# Designing a minibinder for a Lon proteolytic domain

The target is a Lon proteolytic domain-containing protein from Chlorellaceae.

Target sequence: MPAGGVPKDGPSAGVTLAVALVSLFTGRCVRADTALTGELTLRGLVLPVGGVKEKVLAAKAAGMRQVILPSRNLKDVEMELTEEEKMGIILTPAERLDQVLRAAFDPPIGLIPAEVGYPVARL

Starting binder: QKSFIDLVDAFLEVLDSKDKKKAKESVETIYFIIEAVFPNITEKQIKKLAKIVIKLIKKYNAKDLSKLIGQDKLPEAREEVKEILNA

Structure prediction before any mutation:
């Protein structure tokens, strides 16, 4: 499979498109410093993709401060990046769409119980 | 449902792979996103929003559409969405 398991369908229509649609529907802008990658399932799960190291480096070169990426990609990407390549970019892992929405928008879109003042528990 | 099937067929036309299962799952995912964002939305509104999405993906492909939305370059689509939600 080319590019580490990325589907042959060309453009990723997953997480990036999903977040863009939420932006269109709500009128809220995605954080300008944030890039996203990953595929999205029917149940809102974020699946791993290929070429994530390259996408992180491209996002950094474009001036991004955060990349939201599939949790299952994180370990390999962190092992593949040098310490210098990791500087100045935050890798935010996500397993579900709600985690993506919380990280992609300011203020977050998603559940953060106001009475406890904490984010939804880490998965 | 005729509207859902028509949307699946329309989405299938934009997929390079012509994967009918992926097209169906993509339309179902669009419905899921809309319902998650707007829990009190009507079925009529969901269908109208999904139709807009698929029309836009067909016109711009998914990659370019995401970029245009992020750059706030689709004011007509945004107004159409507002009209559907505020009817």
């Amino acid at each position: 499979m080319p590019a580490g398991g990325v589907p042959k369908d060309g453009p990723s229509a997953g997480v990036t498109l999903a977040v863009a649609l939420v932006s269109l529907f709500t009128g809220r802008c995605v954080r300008a410093d944030t890039a996203l990658t990953g595929e999205l399932t029917l149940r809102g799960l974020v699946l791993p993709v290929g070429g994530v190291k390259e996408k992180v480096l491209a996002a950094k070169a474009a001036g991004m401060r955060q990349v939201i990426l599939p949790s299952r990609n994180l370990k390999d990407v962190e092992m593949e990046l040098t310490e210098e390549e990791k500087m100045g970019i935050i890798l935010t892992p996500a397993e579900r769409l709600d985690q993506v929405l919380r990280a992609a928008f300011d203020p977050p879109i998603g559940l953060i119980p106001a009475e406890v003042g904490y984010p939804v528990a880490r998965l | 449902q005729k509207s859902f099937i028509d949307l699946v067929d329309a989405f299938l036309e934009v997929l390079d792979s012509k994967d009918k299962k992926k097209a169906k799952e993509s339309v179902e995912t669009i419905y899921f996103i809309i319902e998650a964002v707007f829990p009190n939305i009507t079925e009529k509104q969901i269908k109208k929003l999904a139709k807009i999405v698929i029309k836009l993906i067909k016109k711009y492909n998914a990659k370019d559409l995401s970029k245009l939305i992020g750059q706030d370059k689709l004011p007509e689509a945004r107004e159409e969405v507002k009209e559907i939600l505020n009817a």

All structures and binding labels here come from computation, not experiment.

## Candidate 1

What do p.Glu25Lys and p.Glu28Tyr do in the binder's helix 2?

Prediction: The candidate scores level with the starting design, which remains the working design. In a shifted pose, Lys25 goes beyond glutamate's faint contact with target Leu42, packing there and on Pro7 and hydrogen-bonding to the Lys8 backbone. Tyr28 trades target Leu42 for Pro2, Val6 and Pro7, with no net benefit overall.

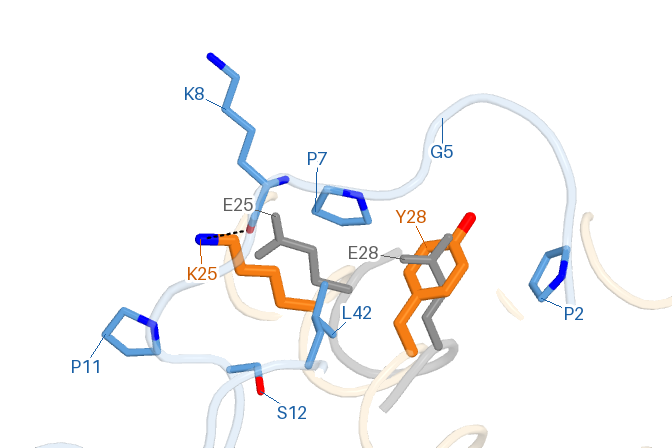
Substitutions p.Glu25Lys and p.Glu28Tyr near target Pro7, Lys8 and Leu42, with the old binder overlaid on the new pose, old side chains gray, new ones orange and target residues blue. The close-ups each come from a single predicted structure, whose polar contacts are dashed; the description keeps to bonds found in a majority of the models.

## Candidate 2

How does p.Arg78Phe in helix 5 fare?

Prediction: Predicted affinity is lower, so Arg78 stays. Both side chains rest on target Gly27. The binder shifts, adding contacts from its Phe32 and Ile33 to target Arg43 and Leu21 respectively, which leaves the decline unexplained.

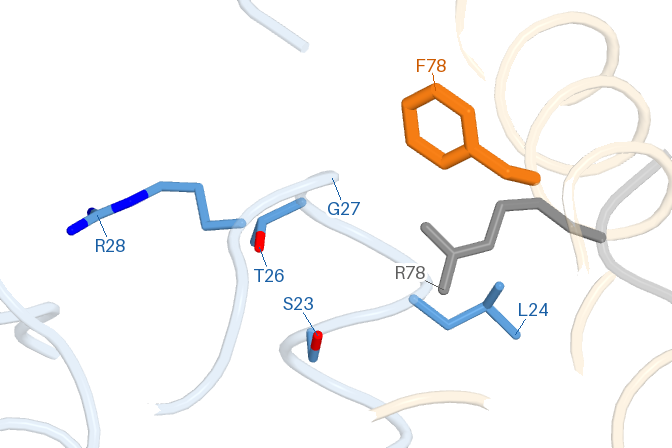
Substitution p.Arg78Phe beside target Ser23, Leu24 and Gly27.

## Candidate 3

What follows from p.Asp16Tyr in a loop, p.Thr29Val in helix 2 and p.Leu56Val in helix 3?

Prediction: This is expected to be a much weaker binder and is dropped. Tyr16 loses aspartate's contact with target Asp9, and the shorter Val56 no longer brushes target Leu24. Residue 29 moves from target Leu40 to Leu42 as the pose changes. No single substitution can be blamed.

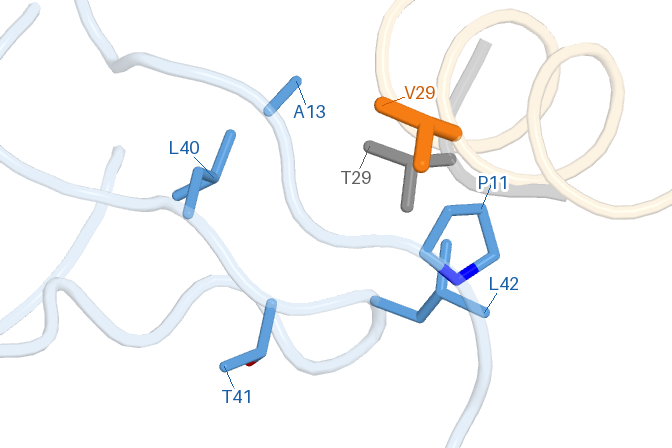
Substitution p.Thr29Val near target Leu40 and Leu42.

## Candidate 4

What happens with p.Ser66Asp in helix 4?

Prediction: It scores below the working design and is set aside. Serine grazes target Thr16, Leu17 and Ala20, whereas aspartate, in a shifted pose, packs only against Thr16. A charge probably suits this largely nonpolar patch poorly.

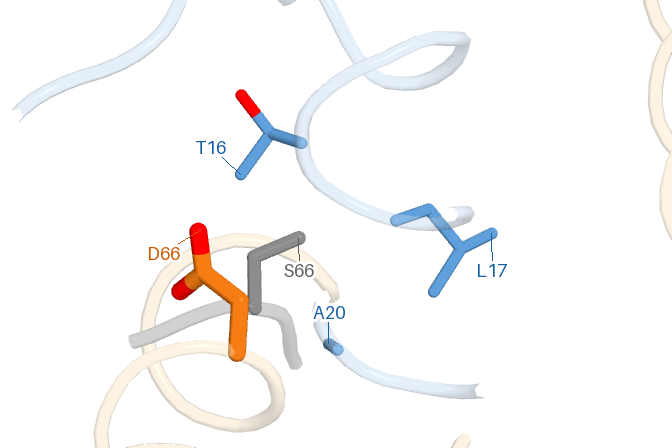
Substitution p.Ser66Asp beside target Thr16, Leu17 and Ala20.

## Candidate 5

How does p.Ala36Leu in helix 2 combine with p.Ser66Ile in helix 4?

Prediction: Predicted affinity is higher, and this becomes the working design. Where alanine made no lasting contact, Leu36 reaches target Leu97, Ile112 and Tyr118. Ile66 packs against the target Thr16, Leu17 and Ala20 that serine only grazed. The pose shifts, bringing binder Phe11 and Ile57 onto target Pro11. Both substitutions plausibly bury more nonpolar surface, though their contributions cannot be separated.

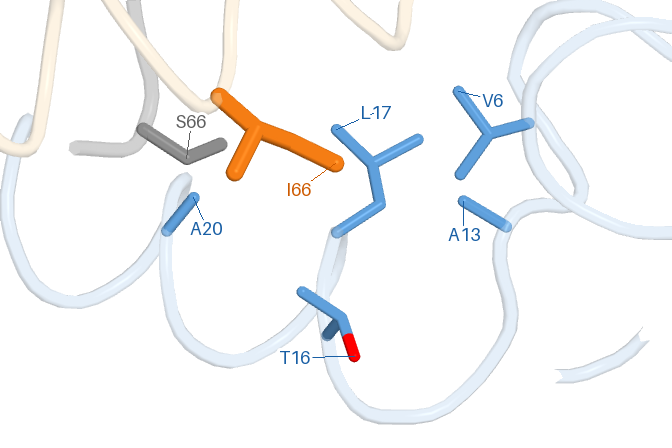
Substitution p.Ser66Ile beside target Thr16, Leu17 and Ala20.

## Candidate 6

What is the effect of p.Val37Trp in helix 2?

Prediction: The candidate scores far below the working design, so Val37 stays. Valine sits against target Val22, while tryptophan reaches Thr26, Leu101 and Ile109. The binder moves, its Leu36 leaving target Leu97 and its Ile57 leaving target Pro11. The large ring may be too bulky for helix 2 to seat well.

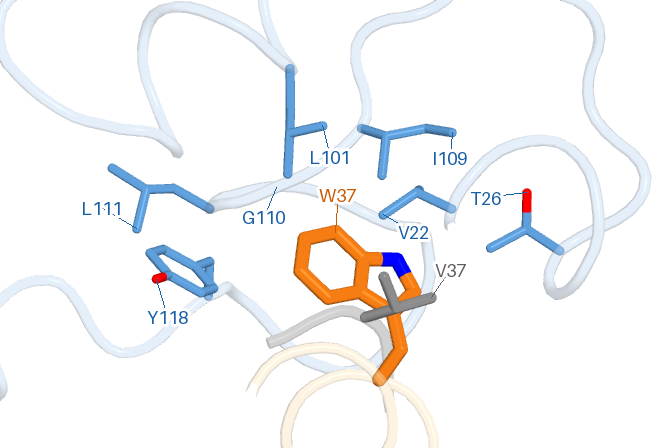
Substitution p.Val37Trp among target Val22, Thr26, Leu101 and Ile109.

## Candidate 7

Does p.Ile69Leu in helix 4 make a difference?

Prediction: A stronger binder is expected, and Leu69 is carried forward. The side chain keeps target Leu24 and exchanges Ala20 for Ser23. As the pose adjusts, binder Ala62 meets target Thr16 and Leu17, and binder Glu28 meets target Leu42. Binder Phe11, Leu36 and Val37 lose target Pro11, Leu97 and Val22 respectively. Leucine branches farther from the backbone, which may let helix 4 settle better.

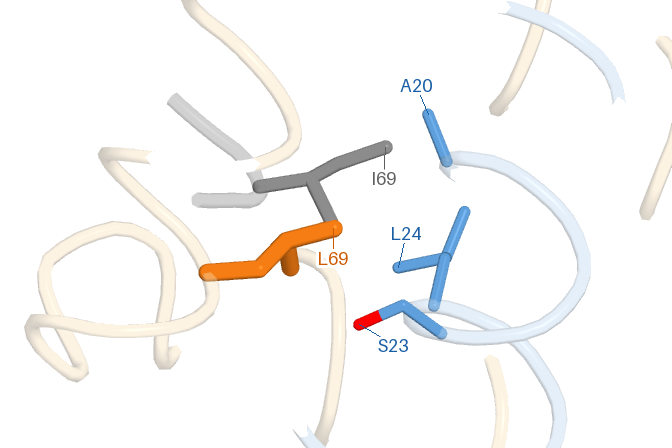
Substitution p.Ile69Leu beside target Ala20, Ser23 and Leu24.

## Candidate 8

What do p.Lys58Arg and p.Lys59Asp do in helix 3?

Prediction: Predicted affinity is essentially unchanged, and neither is kept. These positions have no steady target contact before or after, which probably explains why even a charge reversal is tolerated.

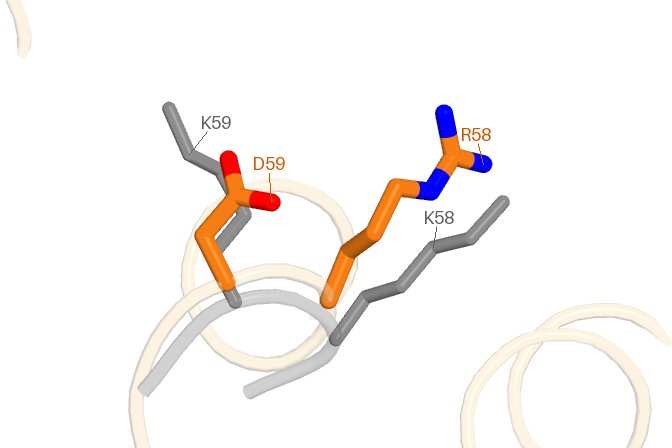
Substitutions p.Lys58Arg and p.Lys59Asp, with no target residue near enough to draw.

## Candidate 9

What happens when p.Leu15Asn in helix 1 accompanies p.Arg78Phe in helix 5?

Prediction: Predicted affinity is much lower, and both are discarded. Phe78 adds target Leu24 to arginine's Gly27 contact, but the pose shifts and the recently gained contacts of binder Glu28 and Ala62 disappear. Residue 15 stays off the target in both forms. A polar asparagine there might disturb the binder's own packing, though this pair cannot establish that.

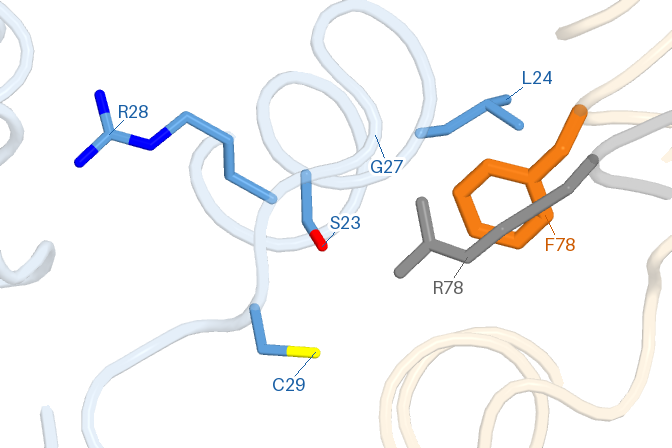
Substitution p.Arg78Phe near target Leu24 and Gly27.

## Candidate 10

How does p.Ala10Leu in helix 1 fare with p.Leu69Phe and p.Gly70Asn in helix 4?

Prediction: The trio scores above the working design and replaces it. Glycine hardly reaches target Cys29, but Asn70 packs against it and hydrogen-bonds to the Val30 backbone. Phe69 keeps target Leu24 while giving up Ser23, which gains a hydrogen bond from binder Arg78. Residue 10 remains off the interface. The added polar contacts may help, but no substitution is tested alone.

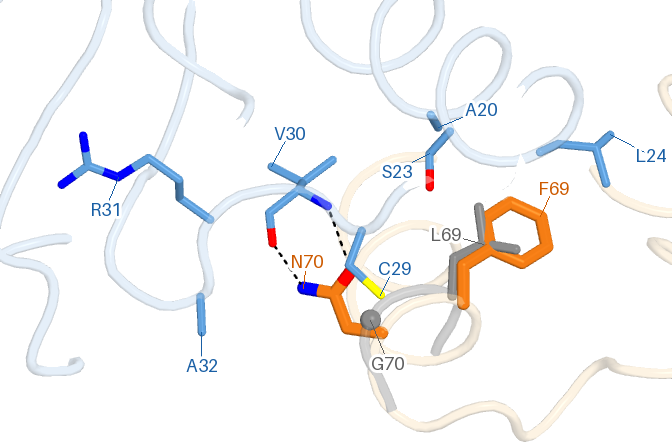
Substitutions p.Leu69Phe and p.Gly70Asn near target Leu24, Cys29 and Val30.

## Candidate 11

What comes of p.Ser17Thr in a loop, p.Lys58Arg in helix 3 and p.Ala62Pro in helix 4?

Prediction: The candidate scores about the same, leaving the working design in place. Binder residues 17 and 58 still lack steady target contacts. Proline, compact and nonpolar like alanine, preserves the packing on target Thr16 and Leu17.

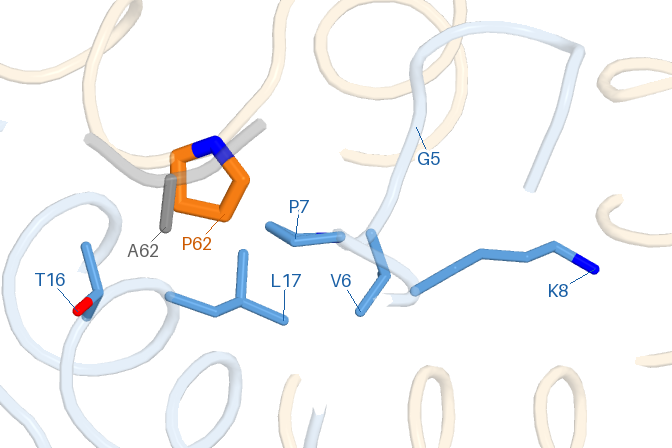
Substitution p.Ala62Pro beside target Thr16 and Leu17.

## Candidate 12

How do p.Thr29Ile in helix 2 and p.Lys59Asp in helix 3 perform?

Prediction: A binder of similar strength is expected, and neither is adopted. Threonine skims target Leu42, and isoleucine extends this to Ala13 and Leu40, perhaps too lightly to matter. Residue 59 remains away from the target.

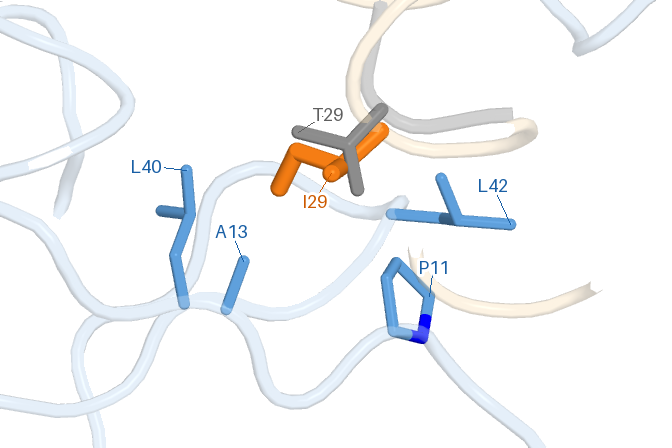
Substitution p.Thr29Ile near target Ala13, Leu40 and Leu42.

## Candidate 13

What follows from p.Leu36Asn in helix 2, p.Tyr60Glu in a loop and p.Ala62Lys in helix 4?

Prediction: This scores far below the working design and is dropped. Of leucine's target partners Leu111, Ile112 and Pro113, Asn36 keeps only Leu111. Lys62 holds target Leu17 but loses Thr16, and residue 60 makes no steady contact either way. In the shifted pose, binder Phe32 leaves target Leu97, and binder Ile33 and Val37 leave target Phe25. Polar groups on nonpolar patches are a likely cause, with individual shares unknown.

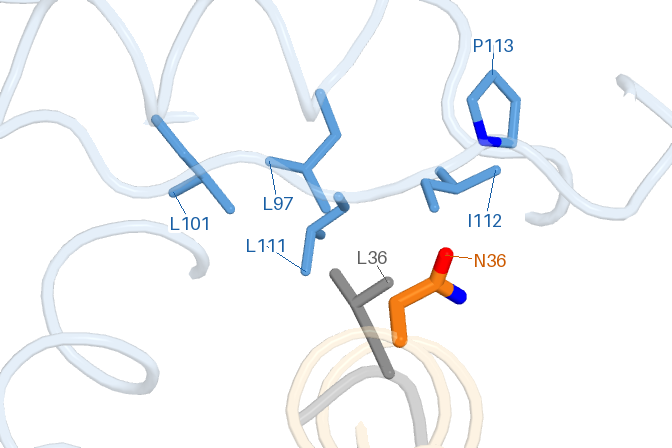
Substitution p.Leu36Asn near target Leu111, Ile112 and Pro113.

## Candidate 14

What do p.Ala62Pro and p.Asp64Glu do together in helix 4?

Prediction: Predicted affinity holds steady, and the working design stands. Proline again matches alanine's contacts with target Thr16 and Leu17. Residue 64 keeps its negative charge and stays off the target.

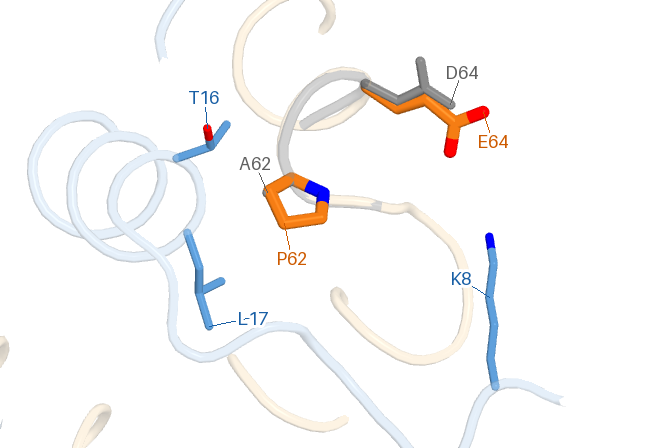
Substitutions p.Ala62Pro and p.Asp64Glu, with target Lys8, Thr16 and Leu17.

## Candidate 15

How do p.Phe32Trp and p.Ile34Phe in helix 2 combine with p.Leu65Met in helix 4?

Prediction: A much weaker binder is expected, so none is kept. Trp32 retains target Gly44 and Leu97 but loses Leu42 and Pro113. Residue 34 still meets target Phe25, yet binder Val37 and Leu49 no longer do. Met65 brushes target Leu17 as well as leucine's partner Ala20. The larger rings may crowd a close-fitting surface, although neither is tested separately.

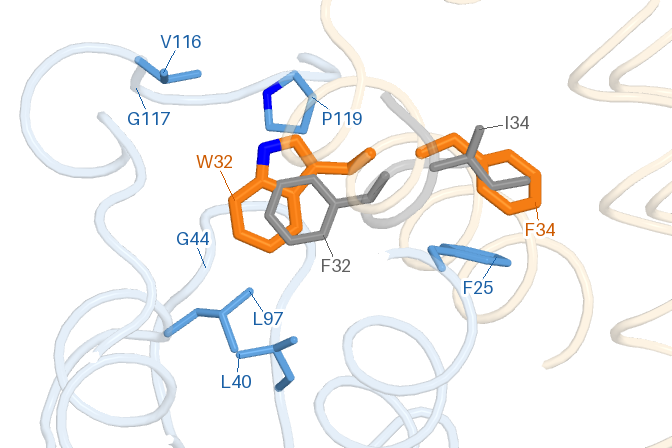
Substitutions p.Phe32Trp and p.Ile34Phe near target Phe25, Gly44 and Leu97.

## Candidate 16

What is the effect of p.Ile57Pro in helix 3?

Prediction: Predicted affinity is far lower, and Ile57 stays. A faint contact with target Leu17 vanishes and the pose shifts, separating binder Phe32 from target Leu97 and binder Ile33 from target Phe25. Proline lacks the backbone hydrogen-bond donor a helix uses, so it probably distorts helix 3.

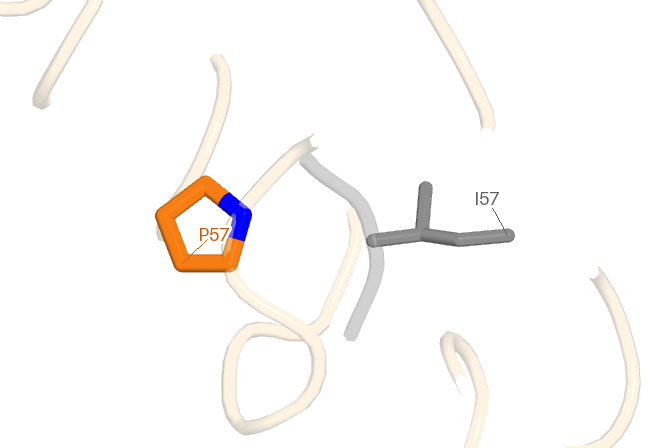
Substitution p.Ile57Pro, with the old binder overlaid on the new pose and no target residue near enough to draw.

## Candidate 17

Does p.Leu49Phe in helix 3 change anything?

Prediction: It scores on a par with the working design and is not adopted. Either side chain packs against target Phe25, but with phenylalanine, binder Ile33 loses its own contact there. The ring seems to redistribute packing without improving it.

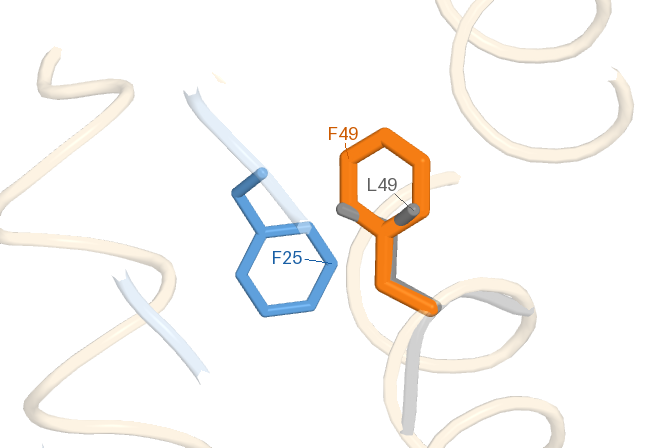
Substitution p.Leu49Phe beside target Phe25.

## Candidate 18

How does p.Thr29Ile in helix 2 pair with p.Arg78Phe in helix 5?

Prediction: Predicted affinity is about the same, so the working design is retained. Ile29 packs on target Leu40 and Leu42, where threonine only skimmed Leu42. Phe78 keeps target Gly27 and adds Leu24, but forfeits arginine's hydrogen bonds to Ser23 and the Arg28 backbone. Extra nonpolar packing may offset that loss.

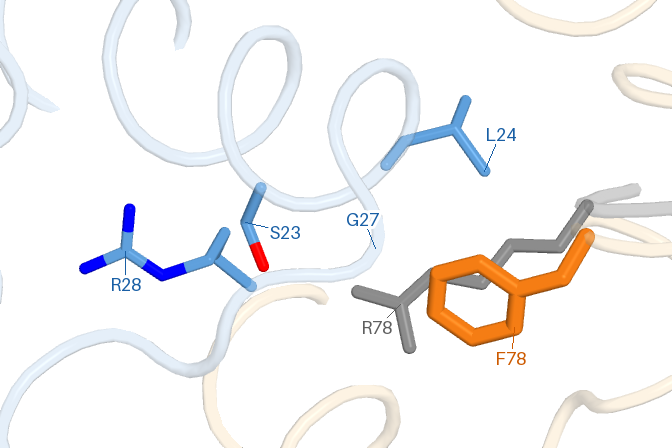
Substitution p.Arg78Phe near target Ser23, Leu24, Gly27 and Arg28.

## What this target wants

Candidate 10 is the best overall, carrying p.Ala10Leu, p.Ala36Leu, p.Ser66Ile, p.Ile69Phe and p.Gly70Asn. It scores far above the starting design, and its interface is predicted with confidence.

Final binder: QKSFIDLVDLFLEVLDSKDKKKAKESVETIYFIIELVFPNITEKQIKKLAKIVIKLIKKYNAKDLIKLFNQDKLPEAREEVKEILNA

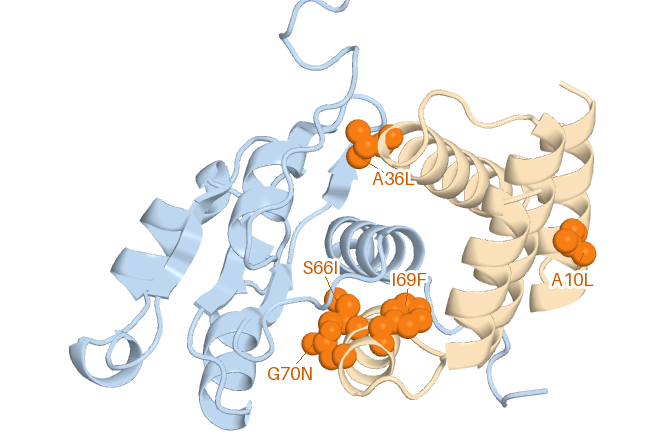
The final complex, with the target pale blue, the binder pale orange and side chains that differ from the start as orange spheres.

The predictions favor close nonpolar packing around target Phe25, supplied by binder Ile33, Ile34, Val37, Phe38, Leu49, Val53 and Val81. Beside this cluster, binder Phe32 spans target Leu42, Gly44, Leu97 and Pro113, while binder Leu36 covers target Leu111, Ile112 and Pro113.

Along binder helix 4, they favor compact alanine or proline at 62 against target Thr16 and Leu17, isoleucine at 66 against target Ala20 and Val30, and leucine or phenylalanine at 69 against target Leu24. Binder Asn70 and Arg78 offer hydrogen bonds to exposed target backbone, although Arg78 can be replaced without a predicted loss when Ile29 is also introduced.

The predictions disfavor aspartate at binder position 66, tryptophan at 37 and proline at 57. Larger rings at 32 and 34, and polar side chains at 15, 36 and 62, also warrant caution, though that evidence comes only from combined substitutions.